# Mutating a nanobody against the protein O13800

The target is the protein with UniProt accession O13800.

Target sequence: MNQVTQFSGNSANLMLYWILKSYYSRFDRIMWIDTLGTFNPAALPLPCLEKTMLVRSFDAQGLKDAVDELESNLKSSEDQAYALCIDSFSNPIGLLMAQGNISFAHAFMMTLGRKCRILTRKFRLAVYLSTSLVYIKQLHLSKPALGNSWPFCLDHSYILEDQQHNKCLVHCNQSRKDLLGCSQLFLLLKGSFTHEYLTIDFYNGTPVSVSSKLHVSPSLYHSSTLNSPS

Starting nanobody, numbered sequentially along the chain: DVQLVESGGGLVQPGGSLRLSCAASGRTFSSYAVGWFRQAPGKEREFIGAISGSGGSTYYAVSEKGRFTISRDNSKNTLYLQMNSLRPEDTAVYYCAADRYTAVFWSEYDYWGQGTLVTVSS

Predicted structure:
């Protein structure tokens, strides 16, 4: 609650569904901004859907208009708890950059990200974003899209790395509480978020517990990694 | 000011499809967020979905599970509601509404049409 949390990777949207399945009873209203046209209502319980407003927005202006609309609703209902989910934030920004004015697109992105963060401080609002990964040849690693200034708009950033057998590693990329040496690893089973391996309180933006049953090193520099016993 | 006139309502069998139209007159259609509501007998008016005036973003009440699609044709100042897989519980008066500025999906709309009746019955 009261924080901006980013999930990056191919499975990032599964985290958004998992968060809503886990926490929808703690929110009075949910806005889901679908920039890809891929929203799956079957992934959520009916009580969650009944408090969810789906916004289909395929460009950067539509994304901004939806956030402006949320602000108006927050001002009229200050006692209500809201969740904002954006799947994907990086897609409409990438399209805006492709139009050729990179400086304008960057300024637009930063203005919108700062607004989201200000709203989480001013109102009972939690914001959850999905973004893509980009590969950095010089470092032989993948990192979240949107460049070096974007993390200043975030309270938490997690990288999802797909594994075999519908598993997903969750790397803490950035957290307000412990940014230096952040290497906490969390395992999520794709299509099934079992409680046995991982409990994370993303409602408040802090881990509640970390399972020690699995040992997997993060891939920070290239595709090859140290052998890890399972 | 804007005037809104719905059309395309009628009797349809369960499982059928129907397309409603909303023609707008007055100010430029693109200046309004426009949307669809419905009201069944003895029930409160229910939001179906809307389109913003500025960006073409579409908003939906998710309880419809993707059976309904909203679109607009700015050259004709017309809003559409495509309804598929119709059920008897979809029987209602369907209203077109416009918000003066941007879509306000939790608040009142300023302008309303007269409604068009849709009956789903075998």
């Amino acid at each position: 609650m009261n924080q901006v949390t980013q999930f990056s990777g191919n499975s990032a949207n599964l985290m958004l569904y998992w968060i809503l399945k886990s926490y929808y009873s703690r929110f009075d209203r949910i806005m889901w901004i679908d920039t890809l046209g891929t929203f799956n209502p079957a992934a959520l319980p009916l009580p969650c859907l009944e408090k969810t407003m789906l916004v289909r927005s395929f460009d950067a202006q539509g994304l901004k208009d939806a956030v402006d609309e949320l602000e108006s609703n927050l001002k009229s209902s200050e006692d209500q708890a809201y969740a904002l989910c954006i799947d994907s934030f990086s897609n409409p920004i990438g399209l805006l950059m492709a139009q050729g004015n990179i400086s304008f697109a960057h300024a637009f992105m930063m203005t919108l990200g700062r607004k989201c963060r200000i709203l989480t401080r001013k109102f009972r609002l939690a914001v959850y974003l999905s973004t893509s990964l980009v590969y950095i040849k010089q470092l032989h690693l993948s990192k979240p899209a949107l460049g070096n200034s974007w993390p200043f708009c975030l309270d938490h950033s997690y990288i999802l790395e797909d594994q075999q057998h519908n598993k997903c590693l969750v790397h803490c990329n950035q957290s307000r509480k412990d940014l230096l040496g952040c290497s906490q690893l969390f395992l999520l089973l794709k299509g099934s978020f079992t409680h046995e391996y991982l409990t994370i309180d993303f409602y408040n933006g802090t881990p509640v517990s970390v399972s020690s049953k699995l040992h997997v090193s993060p891939s920070l520099y290239h595709s090859s990694t140290l052998n890890s016993p399972s | 000011d804007v005037q809104l006139v719905e059309s395309g309502g009628g009797l349809v069998q369960p499982g059928g499809s129907l397309r409603l139209s909303c023609a707008a007159s007055g100010r430029t259609f693109s200046s309004y967020a426009v949307g669809w509501f419905r009201q069944a007998p003895g029930k409160e008016r229910e939001f179906i979905g809307a389109i913003s005036g500025s960006g073409g973003s579409t908003y939906y009440a998710v309880s419809e599970k993707g059976r309904f699609t909203i679109s607009r044709d700015n050259s004709k100042n017309t809003l559409y509601l495509q309804m598929n897989s119709l059920r008897p519980e979809d029987t209602a008066v369907y209203y077109c509404a416009a918000d003066r500025y941007t879509a306000v999906f939790w608040s009142e709309y300023d302008y309303w049409g007269q409604g068009t009746l849709v009956t789903v019955s075998s």

All structures and effects on binding described here are computed rather than measured, and rest on a prediction model's assessment of the interface.

## Design 1: positions 99 and 106

The binder's CDR3 loop receives threonine in place of Asp99 and tyrosine in place of Trp106. Predicted binding is as poor as before. Neither this design nor the starting nanobody can be placed reliably on the target, so there are no contacts to compare, and the mutations are dropped.

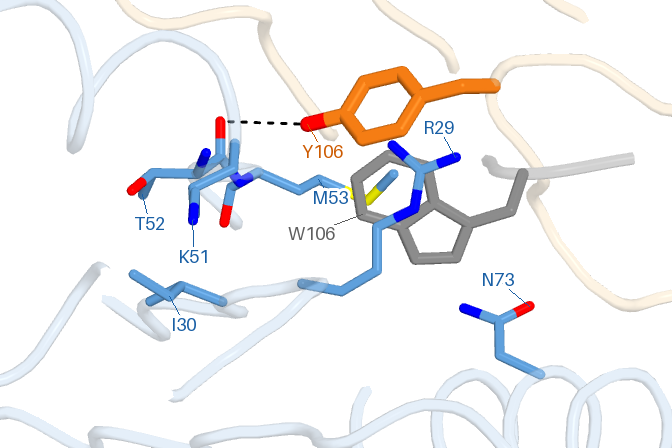
Tyrosine (orange) in place of binder Trp106 (gray), with target residues in blue, including Arg29, Met53 and Asn73. Each close-up shows one of several predicted models, with close polar atoms joined by dashes; the text follows the consensus of the predictions, so the two can differ.

## Design 2: positions 58, 105 and 106

The starting nanobody takes tyrosine in place of Thr58 in CDR2, with asparagine in place of Phe105 and histidine in place of Trp106 in CDR3. It remains an equally poor predicted binder. Its position on the target is still uncertain, and none of the mutations is kept.

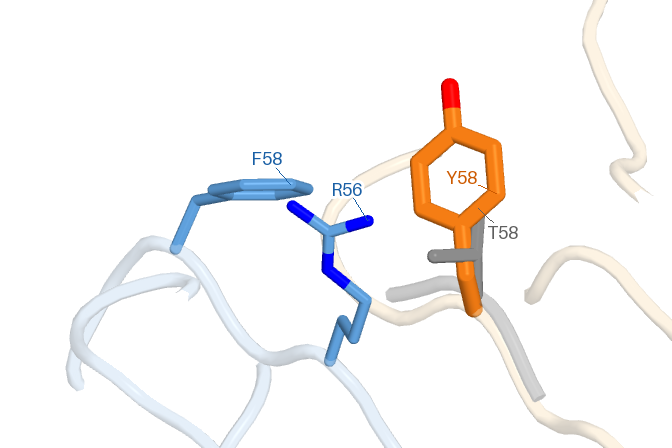
Tyrosine in place of binder Thr58, with target Arg56 and Phe58.

## Design 3: position 106

Tyrosine in place of Trp106, now alone, leaves predicted binding just as poor. Exchanging the indole for a smaller, more polar ring yields no trustworthy binding mode, so the starting nanobody remains the best design so far.

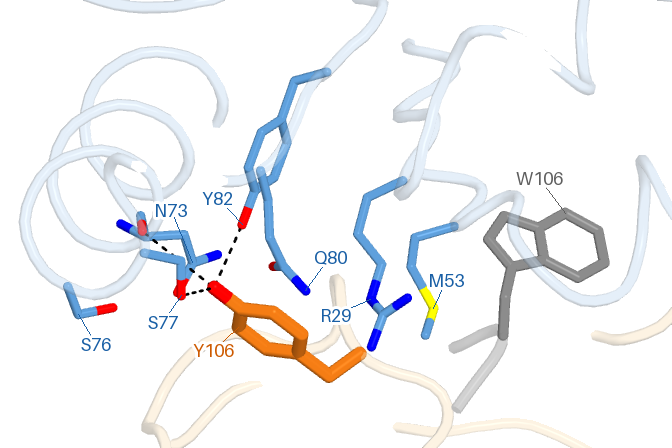
Tyrosine in place of binder Trp106, with the old binder overlaid on the new pose, near target Arg29, Met53, Asn73 and Tyr82.

## Design 4: position 104

Leucine in place of Val104, in CDR3, is computed to be favorable. The binder now has a credible pose, with Leu104 resting against target Met31, Met53, Glu69 and Asn73. Leucine reaches farther than valine, and flexible, nonpolar methionines make good partners for it, which may explain why this version of the loop settles here. The mutation is carried forward.

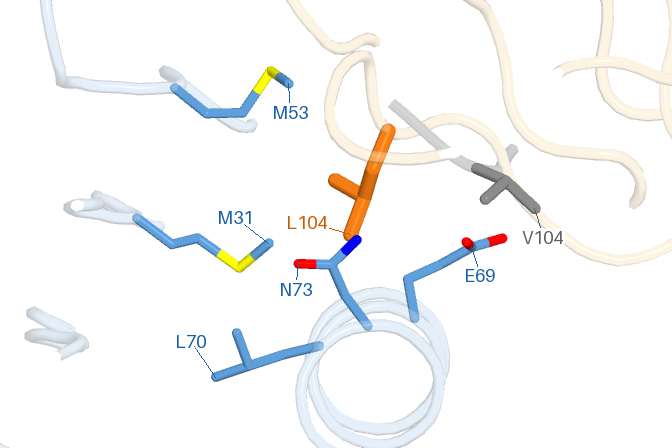
Leucine in place of binder Val104, with target Met31, Met53, Glu69, Leu70 and Asn73.

## Design 5: positions 57, 58, 101 and 103

This design combines histidine in place of Ser57, glutamine in place of Thr58, and asparagine in place of both Tyr101 and Ala103. Predicted affinity decreases sharply, and the mutations are discarded.

Beforehand, binder Ser57 hydrogen-bonds to the target's own Ser57 and to the backbone of target Gly62, while binder Thr58 pairs backbone to backbone with target Arg56. In CDR3, Tyr101 grazes target Glu69 and the Ala103 backbone hydrogen-bonds to it. Afterward, no reliable pose remains. Histidine may be too bulky for the serine's site, but the loss cannot be assigned to any one mutation.

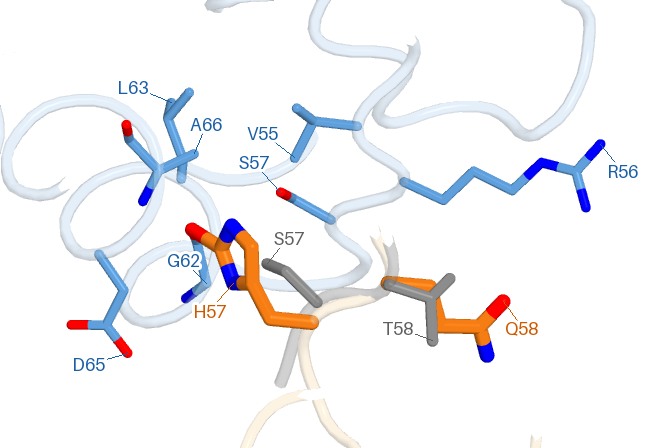
Histidine in place of binder Ser57 and glutamine in place of Thr58, near target Arg56, Ser57, Gly62 and Asp65.

## Design 6: positions 99, 100, 102, 103 and 108

CDR3 receives lysine in place of Asp99, glycine in place of Arg100, arginine in place of Thr102, serine in place of Ala103 and aspartate in place of Glu108. The result is a better predicted binder and becomes the best design so far.

The contacts do not explain the gain. Binder positions 99, 100 and 108 have no lasting contact with the target before or after. The hydrogen bonds from positions 102 and 103 to target Glu69 disappear, and Ser103 only brushes target Glu69, Ser72 and Asn73. Binder Leu104 also gives up its packing against target Met31, Met53 and Asn73.

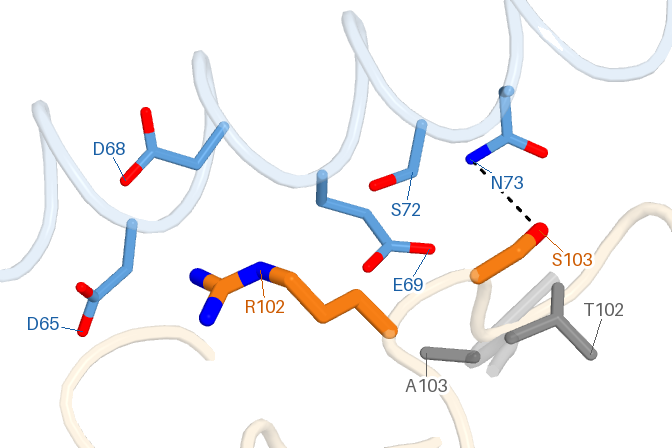
Serine in place of binder Ala103 and arginine in place of Thr102, with the old binder overlaid on the new pose, near target Glu69, Ser72 and Asn73.

## Design 7: position 106

Phenylalanine in place of Trp106 is expected to hurt binding. The tryptophan lies against target Arg29, Met53, Asn73 and Tyr82, whereas phenylalanine meets only target Ser76. A new hydrogen bond from binder Tyr101 to target Asp65 does not make up the difference. The broad indole probably covers this mixed surface better than a smaller ring, and tryptophan is retained.

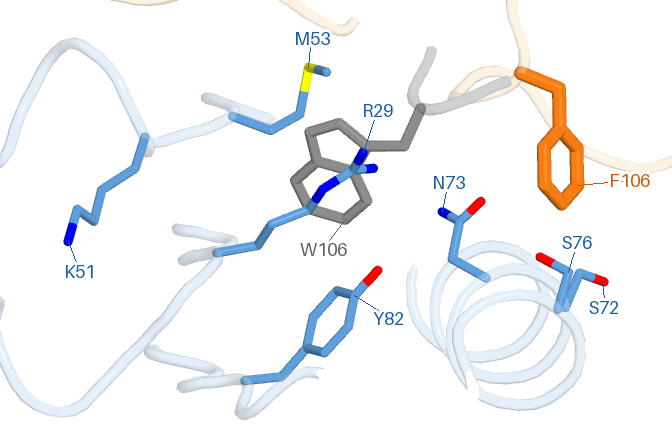
Phenylalanine in place of binder Trp106, near target Arg29, Met53, Asn73, Ser76 and Tyr82.

## Design 8: positions 62 and 105

With leucine in place of Val62 in the framework and tryptophan in place of Phe105 in CDR3, predicted affinity increases. Both mutations are kept.

Leu62 touches the same largely nonpolar patch as valine, formed by target Phe39, Leu49, Thr52 and Leu54. Phe105 lies against target Met31, Met53 and Glu69; tryptophan keeps the methionines, extends to target Leu70 and Asn73, and makes a backbone hydrogen bond to Glu69. Elsewhere, binder Lys65 gains contact with target Leu46, and binder Ser57 loses its bond to target Gly62. Fuller coverage of nonpolar surface is a plausible cause, though neither mutation can be credited alone.

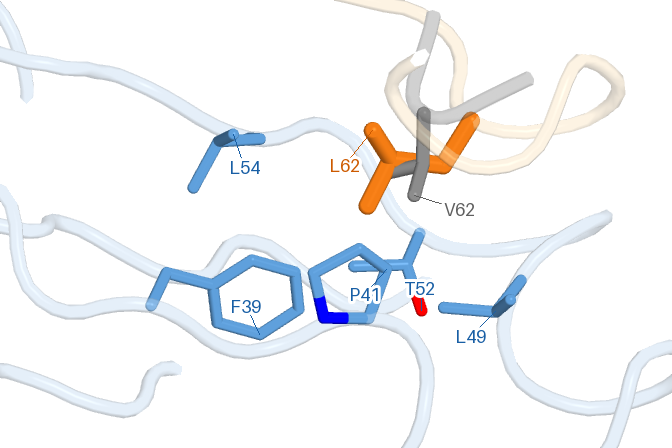
Leucine in place of binder Val62, with target Phe39, Pro41, Leu49, Thr52 and Leu54.

## Design 9: positions 57 and 103

Threonine in place of Ser57, together with alanine in place of Ser103, is computed to be about neutral. Threonine keeps a hydroxyl and the hydrogen bond to target Ser57, and adds packing against that residue. Alanine, like the serine it replaces, only skims target Glu69. Binder Trp105 trades target Asn73 for Thr52, and binder Trp106 loses target Met53. These small side chains appear tolerated, but the design is not adopted.

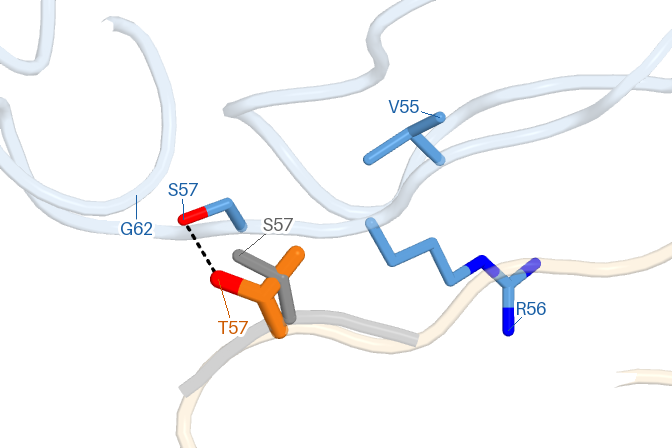
Threonine in place of binder Ser57, with target Val55, Arg56, Ser57 and Gly62.

## Design 10: positions 58 and 106

Glutamate in place of Thr58 is paired with tyrosine in place of Trp106. Predicted affinity is essentially unchanged, and the best design so far stands.

Glu58 preserves the backbone pairing with target Arg56 and adds a salt bridge to it. Tyr106 stays against target Arg29 and hydrogen-bonds to it, but lacks tryptophan's contact with target Met53. Binder Ser103 gains a hydrogen bond to target Glu69. From this pair alone, both mutations could be neutral, or their effects could cancel.

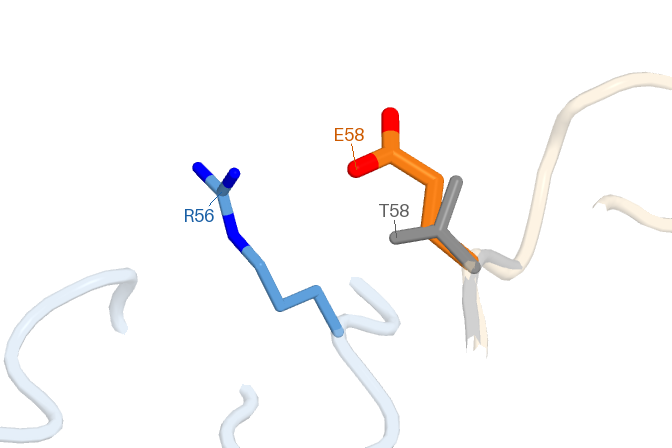
Glutamate in place of binder Thr58, with target Arg56.

## Design 11: position 104

Lysine in place of Leu104 gives a comparable predicted binder and is not carried forward. Leucine's backbone hydrogen bond to target Glu69 gives way to a lysine that lies along target Ser72 and bonds to its backbone.

Elsewhere, binder Ser57 regains its bond to target Gly62, binder Trp105 hydrogen-bonds to target Glu69, and binder Trp106 reaches target Met31. Binder Lys65 and Trp105 lose their packing against target Leu46 and Asn73, respectively. Position 104 seems tolerant now that it no longer covers the target's methionines.

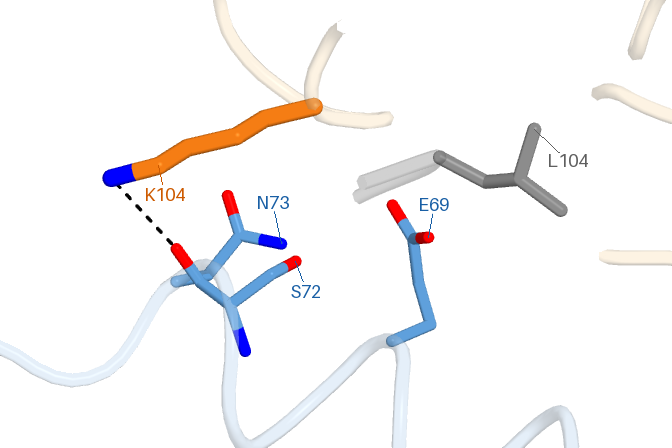
Lysine in place of binder Leu104, with the old binder overlaid on the new pose, near target Glu69, Ser72 and Asn73.

## Design 12: position 99

Threonine in place of Lys99 is computed to be slightly favorable and is kept. Neither residue at this CDR3 position makes a persistent contact with the target, so the contacts offer no explanation for the small gain.

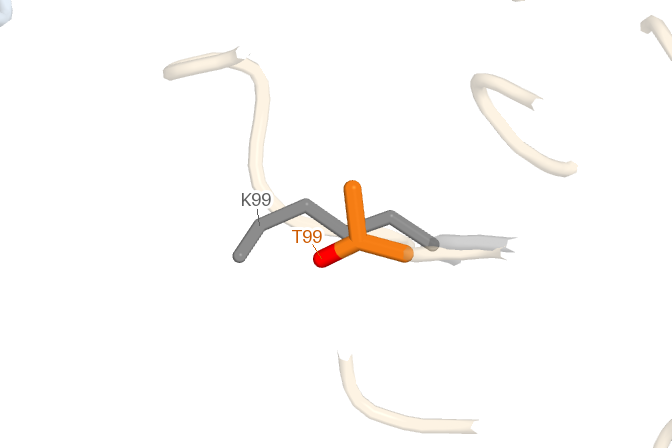
Threonine in place of binder Lys99, with no target residue close enough to be drawn.

## Design 13: position 57

Leucine in place of Ser57 makes a much poorer predicted binder, so serine stays. The hydrogen bond to target Ser57 vanishes, and leucine sits against Gly62, Asp65 and Ala66 in a target helix.

The effects spread. Binder Phe47 loses target Met53, while binder Tyr59 and Leu104 lose their packing and backbone bond, respectively, to target Glu69. New packing of binder Arg102 against Glu69, and of Leu104 against target Met31 and Met53, does not compensate. Since threonine is tolerated in design 9, the site probably suits a small hydroxyl-bearing residue, and extra bulk may shift the binder.

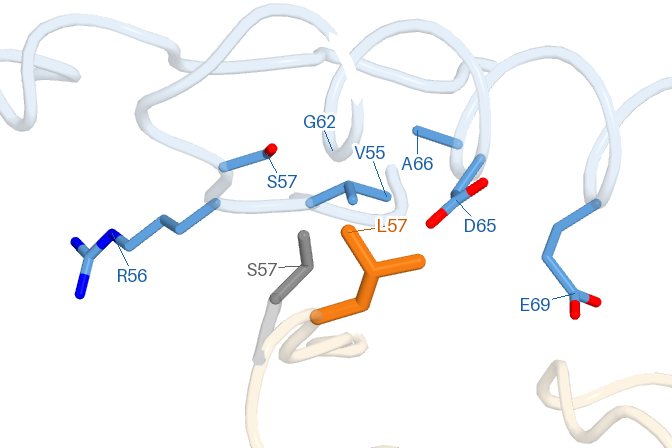
Leucine in place of binder Ser57, near target Ser57, Gly62, Asp65 and Ala66.

## Design 14: position 58

Glutamate in place of Thr58, this time alone, is expected to help binding and is carried forward. The backbone hydrogen bond to target Arg56 persists, and the carboxylate adds a salt bridge to that arginine, which neutral threonine cannot make. This charge pairing is the likely source of the gain. It also suggests that Tyr106 offsets the benefit in design 10, although the two designs differ at position 99 as well.

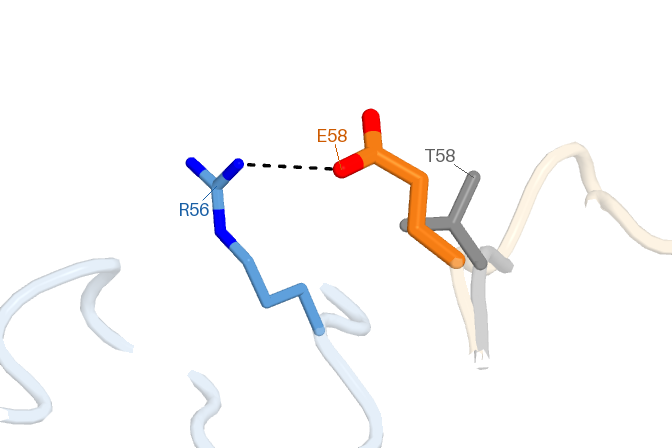
Glutamate in place of binder Thr58, beside target Arg56.

## Design 15: positions 54, 59 and 103

CDR2 takes lysine in place of Ser54 and isoleucine in place of Tyr59, and CDR3 takes histidine in place of Ser103. The combination is computed to be strongly unfavorable and is dropped.

Lys54 loses serine's faint contact with target Asp65. Ile59 still meets target Met53 and Val55 but, unlike tyrosine, misses Glu69. Ser103's hydrogen bonds to target Glu69 and Asn73 are replaced by histidine's bonding and packing with target Ser72. Binder Trp105 stops packing against target Leu70 and Asn73, though it gains a backbone bond to the latter, and binder Ala61 now touches target Met53. A looser fit along the target helix may be responsible, but the mutations' effects cannot be separated.

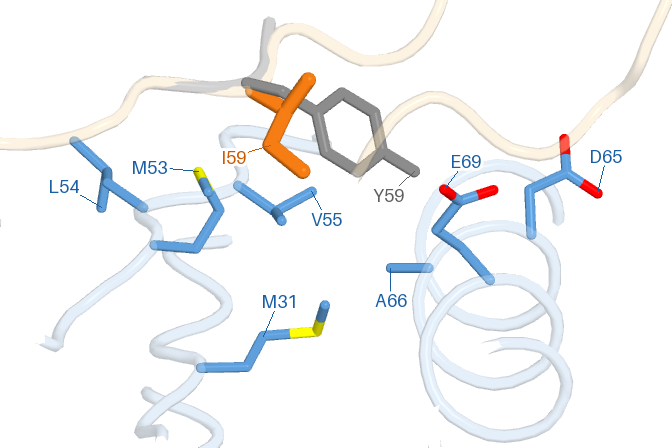
Isoleucine in place of binder Tyr59, near target Met53, Val55 and Glu69.

## What the target wants from a binder

Design 14 is the best overall, a far better predicted binder than the start, with a confidently modelled interface.

Its sequence: DVQLVESGGGLVQPGGSLRLSCAASGRTFSSYAVGWFRQAPGKEREFIGAISGSGGSEYYALSEKGRFTISRDNSKNTLYLQMNSLRPEDTAVYYCAATGYRSLWWSDYDYWGQGTLVTVSS

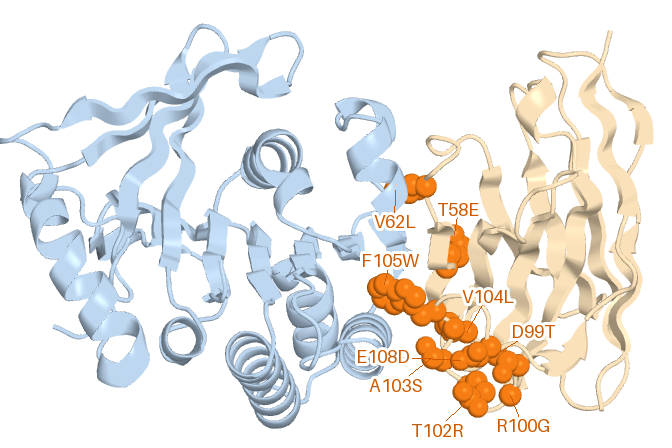
The whole final complex, with the target pale blue, the binder pale orange and side chains that differ from the start as orange spheres.

Along the target strand from Thr52 to Ser57, the predictions favor backbone pairing, made by binder Glu58 with target Arg56 and by binder Tyr60 with target Leu54. They prefer an acidic side chain at binder position 58 and a small hydroxyl at 57. Binder Tyr59 spans target Met53, Val55 and Glu69. The framework adds nonpolar contact, with Phe47 on target Met53, Leu62 on the patch around target Phe39, and Lys65 on target Leu46 and Leu49.

In CDR3, the predictions favor large aromatic side chains: Trp105 over target Met31, Met53 and Leu70, and Trp106 against target Arg29. Binder Ser103 and the backbone of Leu104 hydrogen-bond to target Glu69, while the side chain at 104 can be leucine or lysine once the neighboring tryptophans are present.

The predictions argue most clearly against leucine at binder position 57 and a smaller ring at 106. Isoleucine at 59 and larger residues at 103 also warrant caution, although that evidence comes only from combined mutations.